Q: Which surface of the target does this minibinder cover? The target is peptide chain release factor 1 from Actinomycetes, possibly just one domain of it.

Target: MDLSFLRPLYAVEGPVVSVHLDTSREDQDADKRIELVWNGLRKHLEDAGVDTATLDAVAAAVGGSPEIVGPQGESLYAADGQLLAVHTLSAPPAADRAVAGPVADVLETVLDRDRQLPYVVVALDRQGGDIDAYAVGTFDPARSRSYNGSTLHITRVKAGGPSKASYHRRTENVWDRNTAGVAEEIAQAVASVEASVVFVGGDDKATAVLRDQPVLAALDVSIVDVSGGRGGEDALASLRTSVDAALAEASARAHEEAFARYTAAAGSGAGISSIPAVTEALAEGRVETLLLSADRSGEPAKWSSAAEPLRVTSAPEALGTSGAEAFSMSAAALLLRAATLSDAGFTEIPEGQSAADGCAATLRY

Starting binder: FRRRNFWRFFGSSKAYLEELLEEILELMAELRELMERADSVSDPEEREEIQEEIEEVAEMLEFVLRRYLRRLRRR

The predicted pose of the binder on its target:
Amino acid sequence: MDLSFLRPLYAVEGPVVSVHLDTSREDQDADKRIELVWNGLRKHLEDAGVDTATLDAVAAAVGGSPEIVGPQGESLYAADGQLLAVHTLSAPPAADRAVAGPVADVLETVLDRDRQLPYVVVALDRQGGDIDAYAVGTFDPARSRSYNGSTLHITRVKAGGPSKASYHRRTENVWDRNTAGVAEEIAQAVASVEASVVFVGGDDKATAVLRDQPVLAALDVSIVDVSGGRGGEDALASLRTSVDAALAEASARAHEEAFARYTAAAGSGAGISSIPAVTEALAEGRVETLLLSADRSGEPAKWSSAAEPLRVTSAPEALGTSGAEAFSMSAAALLLRAATLSDAGFTEIPEGQSAADGCAATLRY
Amino acid sequence: FRRRNFWRFFGSSKAYLEELLEEILELMAELRELMERADSVSDPEEREEIQEEIEEVAEMLEFVLRRYLRRLRRR
């Protein structure tokens, strides 16, 4: 994943406030719950000496996205009385937390964005389908089409019509043309967002006929069956739940494939692991891709400076002349800054895999 | 559909306020369009679906407007 979208956060002088909280909207008490969580985080930041103007900037924006029903979270970044950025988390963070320091704490944002895939959702019945395409970085469809077959009643031939065999041939043509129309729209939807996967829910017969279409067989994307479909609130809710589960599986496979590329690179001398090895390569600008495990609990803080953002050390003395102005932050915050400012990419280490310190890199050279 | 990005960089609270205002204007335009459609449709089931969408847009408008007023009042 490209990290360049973070560069503006690292251009800010002075303390950056980073706030991460559960903004799930599962009932009508969501606003009250979110407010109580924020009040606790605000008090923590006040006790840490954050100015009222910066805290007020966060308070004005906190609340999550009302368009997302159910699980969600939010990460907010502020400095010098200004709201800088907001990231909607597709799931609650592991814990509600806030930190103030010289470097924005971007781990939650980076992990969430790296889990996103471009995809298409198709809900079918025997008359047509709903086709929604989702680009990376948006939670609204980039393209939406509804295809409704006009009639199955065109199986009746007008007065003077041919035999029963003629009815059968007309019915087959209408069905195939309607399914071919849906298949062509799916192909356009896939192209519009460069989808990694297509999810299909609805009528079993309609999905079977759709899968036989040559246009879909020519696509180089997985087509995955999901539960739910067209019509009614319950069918849509089932579809969304099934798609979310299938997306999580597709994202996990993408991370396993990326880790396999790292393992191959490591075997040929172009991959490293451990925080000490990775920080050395970051300081030299040699990192192509930074890999981090999601669980950073209990990780020791590391040291860096404003003057040498690519240098991350275990002690301030190791920064040389910058050591007098050194600061301590989480290792993940400092590594992600160093990776961003050295034009490295990022990927999450999959849950079933490991590297020393939960930290690895592929090398340019 | 309104498009919401997961990541939004504002750089300042003024830019955030300007984005909220743009959202309010878009929601008001969508609400007006839906109300006009509801008036022109004779099928009761279709009208009920449009009315449900009106309620969803109105709830969204209330939410964004509340954030805008919260930010504005602190000036």

A: It covers an exposed strand and the helices and loops beside it. Binder residues 6 to 13 run along target residues 82 to 88, pairing backbone to backbone, while the binder's second helix lies across target residues 56 to 67. All structures and binding effects here are predictions from modelled interfaces, not measurements.

Q: What does S13N do in the binder's first helix?

A: It is expected to help, and is carried forward. Serine already hydrogen-bonds with target Q82 and L83. Asparagine keeps those bonds, packs against Q82 and reaches the backbone of target G81, probably thanks to its longer amide side chain.

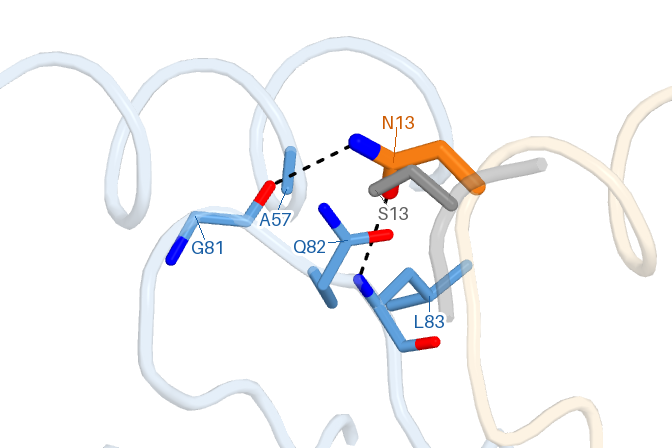
S13N near target G81, Q82 and L83, with the old side chain gray, the new one orange and target residues blue. Each close-up shows one of several predicted models, with close polar atoms joined by dashes; some don't hold up in repeat predictions, and the text doesn't count them.

Q: What about adding R3I/R37E?

A: This mutant is expected to be a much weaker binder. Position 3, in the opening loop, loses target A142, while E37 in the first helix only grazes target R156 and R169. The binder shifts, and its R4 loses a salt bridge to target E67. Neither substitution can be blamed individually.

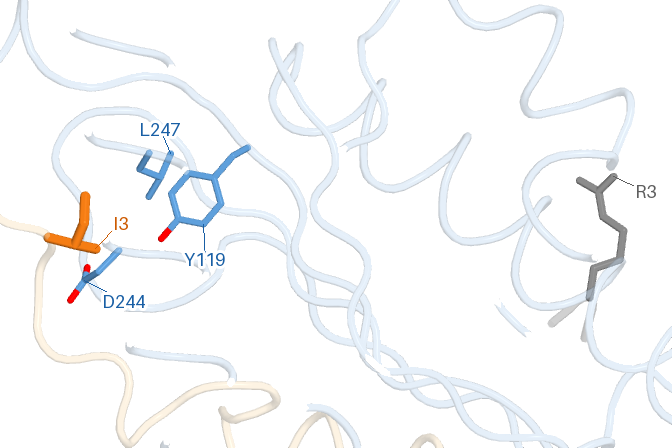
R3I near target Y119, D244 and L247, with the old binder overlaid on the new pose.

Q: And M60E/R71M, in the second helix?

A: It performs about as well in silico as the S13N design, which stays. Methionine 71 extends arginine's contact with target A60 to A57 and L83, a hydrophobic patch. However, E60 puts a negative charge beside target E67, and binder R74 loses its salt bridge to target D56. Gains and losses may cancel.

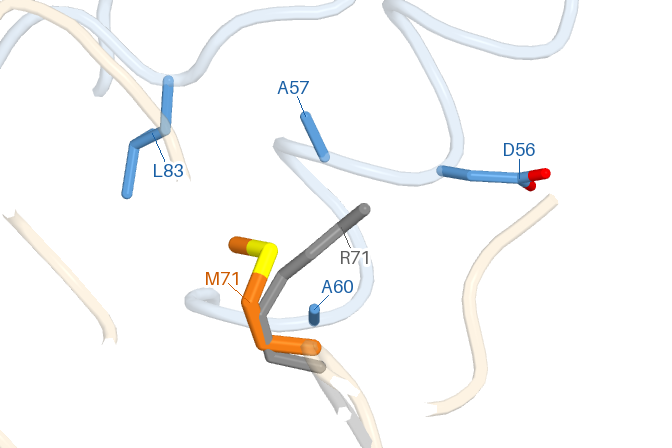
R71M beside target D56, A57, A60 and L83.

Q: How does F9L/F63Y fare?

A: It is expected to hurt badly. On the binder's strand, F9 touches target P8 and L84, but leucine reaches only P8. In the second helix, tyrosine 63 keeps target P66 but loses R25. Either loss of packing could contribute.

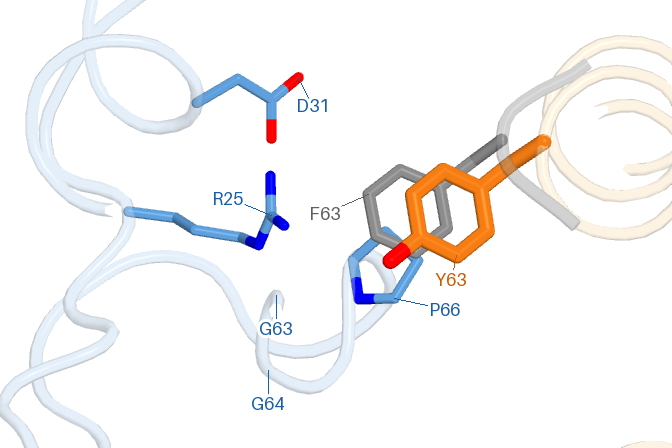
F63Y among target R25, D31, G63, G64 and P66.

Q: Does reversing a charge with E48R matter?

A: No real change is expected. Neither side chain at this second-helix position makes a lasting contact with the target.

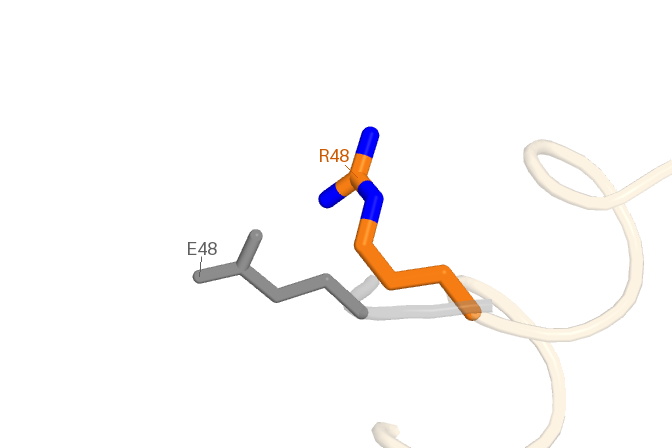
E48R, with no target residue close enough to draw.

Q: What about R74H, near the binder's end?

A: It comes out level in silico. Arginine forms a salt bridge with target D56, whereas histidine hardly reaches it, so that bridge appears dispensable.

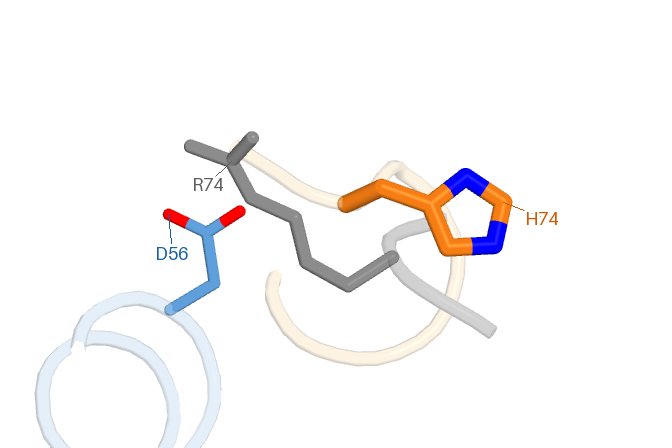
R74H beside target D56.

Q: What happens with F6R/R71M?

A: It outperforms the S13N design in silico and becomes the best design so far. In the loop before the binder's strand, R6 preserves phenylalanine's backbone bonds to target T88 and G137. It gives up packing on target Q116 and T138, but touches S90 and adds a hydrogen bond to the T88 backbone. M71 again covers target A57, A60 and L83. Both changes are chemically plausible, but neither appears alone, so they share the credit.

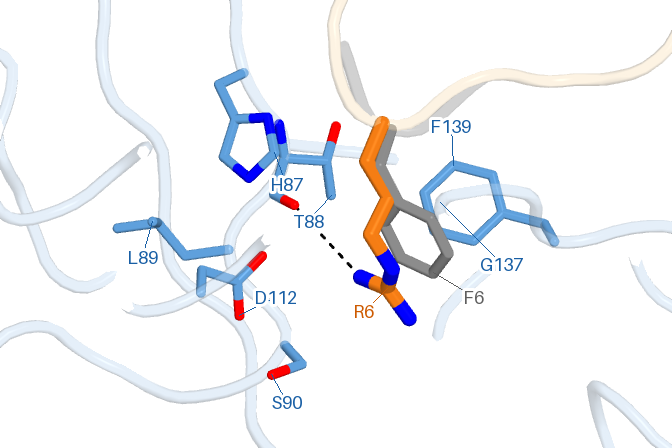
F6R near target T88, S90, G137 and F139.

Q: And F9V/R70W on top of that?

A: It underperforms by a wide margin in silico. Valine 9 keeps target P8 but loses L9 and L84, and binder G11 and S12 lose their backbone pairing. In the second helix, tryptophan 70 packs on target D56, A59 and A60, without arginine's hydrogen bonds to the backbone of A59, A60 and V62. Both mutants that shrink F9 fare badly, suggesting its ring matters, though each carries another substitution.

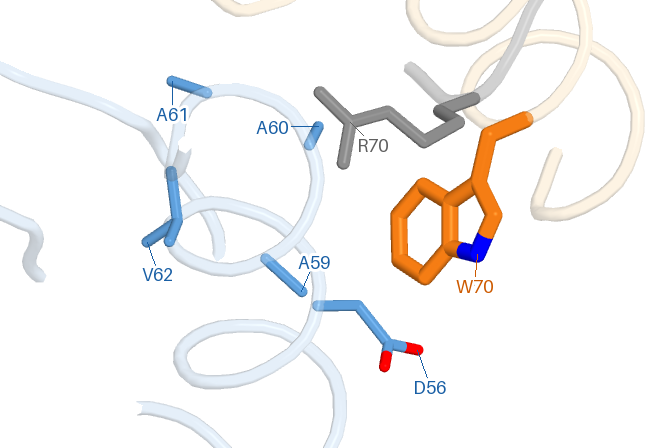
R70W beside target D56, A59, A60, A61 and V62.

Q: What does the conservative R67K do?

A: It is expected to make little difference. This second-helix position trades a hydrogen bond to the backbone of target G64 for one to A61, and binder R70 loses two backbone partners. Either long, positive side chain seems to serve.

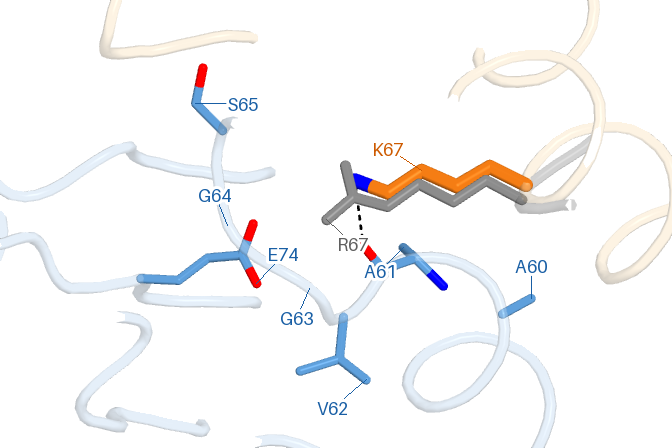
R67K near target A61, V62, G63 and G64.

Q: How about R3V/R4H in the opening loop?

A: Predicted binding is essentially unchanged. Valine keeps target A142 and adds T138. Histidine gives up the salt bridge to target E67, but retains the backbone bond to F139 and hydrogen-bonds to D140, which may compensate.

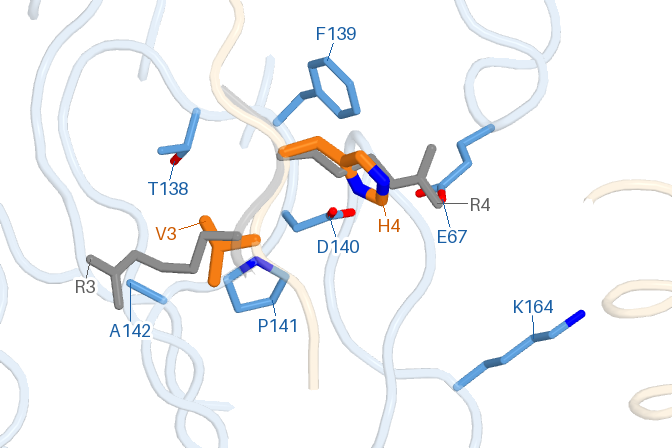
R3V/R4H near target E67, T138, F139, D140 and A142.

Q: And N5H/E49Y?

A: It matches the best design so far in silico. Both positions, in the opening loop and second helix respectively, start out just brushing the target. H5 now packs on target T138 and Y49 on H168, while binder R3 loses target A142, with no net benefit.

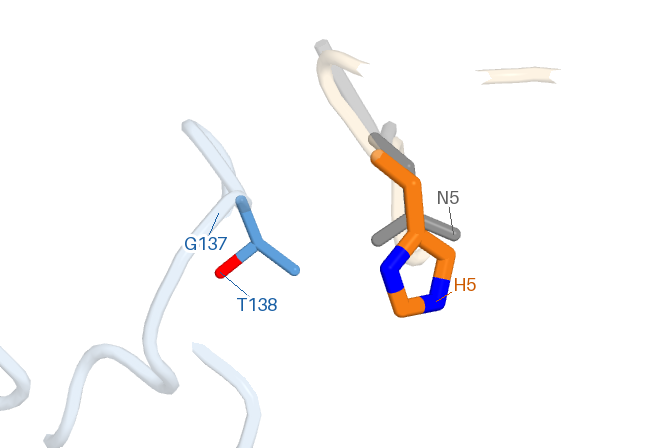
N5H beside target G137 and T138.

Q: What does a proline do, with R3P?

A: It is expected neither to help nor to hurt. Position 3 moves from target A142 to I68 and F139. The binder shifts, its F1 finds target V121, Y134 and L239, and its R4 loses E67 and the backbone bond to F139. This end of the binder seems to have several comparable arrangements, so losing the E67 bridge hardly explains the R3I/R37E result by itself.

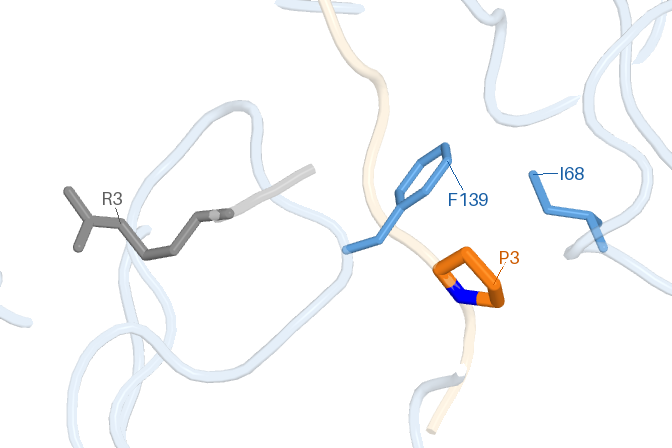
R3P near target I68 and F139, with the old binder overlaid on the new pose.

Q: What about E49Y alone?

A: It ties in silico. Glutamate skims target H168, while tyrosine now rests on Y167. Its partner differs between mutants, which suggests a loose, peripheral contact.

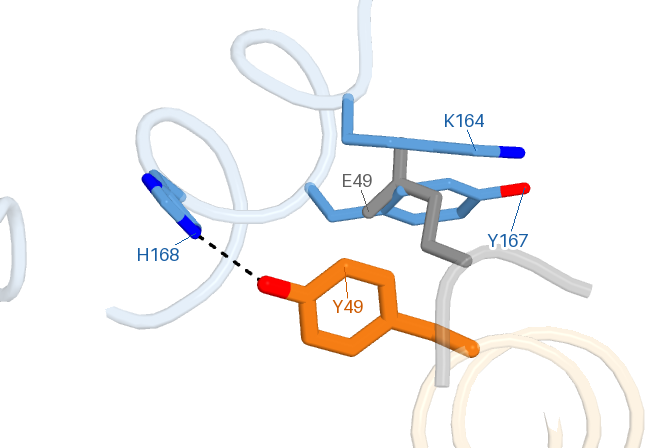
E49Y near target K164, Y167 and H168.

Q: How does F1R/R67K compare?

A: It is expected to bind about equally well. The binder's first residue loses its packing on target R169, and the arginine only approaches E67 and D140. K67 again switches from target G64 to A61.

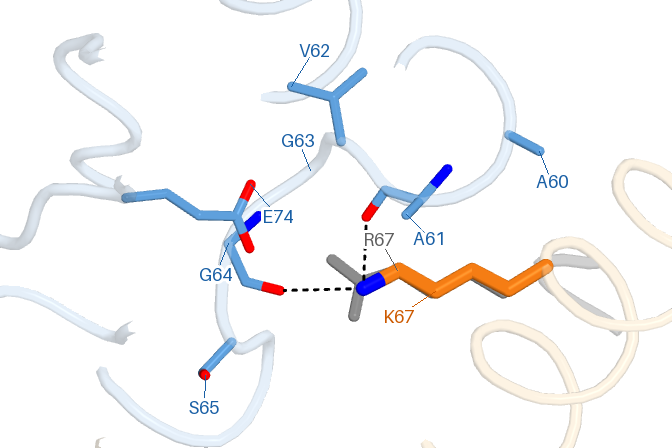
R67K beside the target stretch from A60 to S65.

Q: And N13S/R70Y?

A: It is expected to be a weaker binder. Restoring serine removes the hydrogen bond to target G81. Tyrosine 70 packs on target A59 and A60 but, like tryptophan, lacks arginine's bonds to the backbone, and the binder shifts. The decline fits the earlier gain from S13N, so the part played by R70Y remains uncertain.

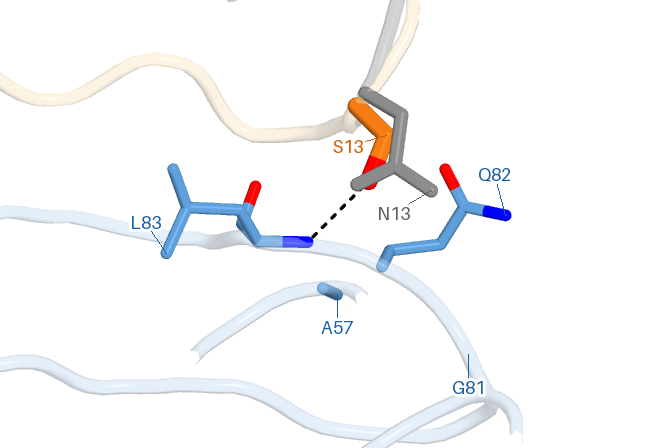
N13S near target G81, Q82 and L83.

Q: What does N5H do by itself?

A: Its expected effect is negligible. Asparagine lightly touches target residues 137 to 139, and histidine settles against T138, while binder R4 loses its packing on target E67.

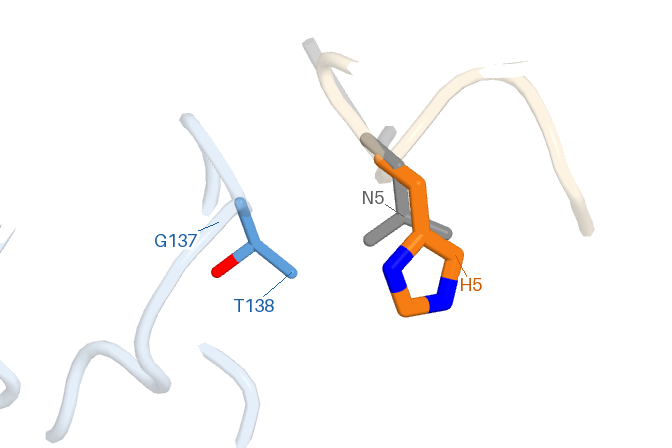
N5H next to target G137 and T138.

Q: Which design comes out best overall?

A: The one carrying F6R/S13N/R71M. It is expected to be a much stronger binder than the starting design, and its interface is predicted with confidence.

Final binder: FRRRNRWRFFGSNKAYLEELLEEILELMAELRELMERADSVSDPEEREEIQEEIEEVAEMLEFVLRRYLRMLRRR

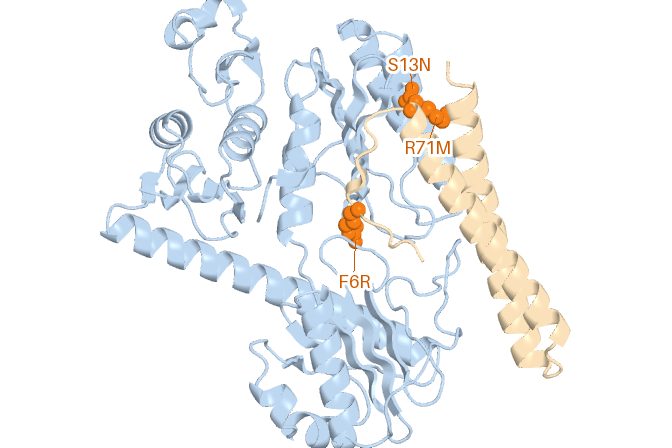
The final complex, with the target pale blue, the binder pale orange and side chains that differ from the start as orange spheres.

Q: So what does this target want from a binder?

A: The predictions favor backbone pairing along target L83 to T88, flanked by aromatic side chains. Binder W7 sits among target F5, L6, Y77, A85, H87 and T109, and F10 covers L83 to V86, though neither is varied here. F9 bridges target P8, L9 and L84. At the ends of this stretch, polar side chains that reach the target's backbone are favored: asparagine at 13 and, as part of a pair with M71, arginine at 6.

On the second helix, the favored arrangement has methionine 71 on the hydrophobic patch at target A57, A60 and L83, phenylalanine 63 against R25 and P66, and arginine 70 bonding to the backbone around A60. Position 67 accepts arginine or lysine, while positions 1, 4, 5, 48, 49 and 74 tolerate the changes tried without gaining from them.

The predictions argue against R3I/R37E, smaller side chains at 9, tyrosine at 63 and aromatic replacements at 70, although each of these warnings rests on double mutants.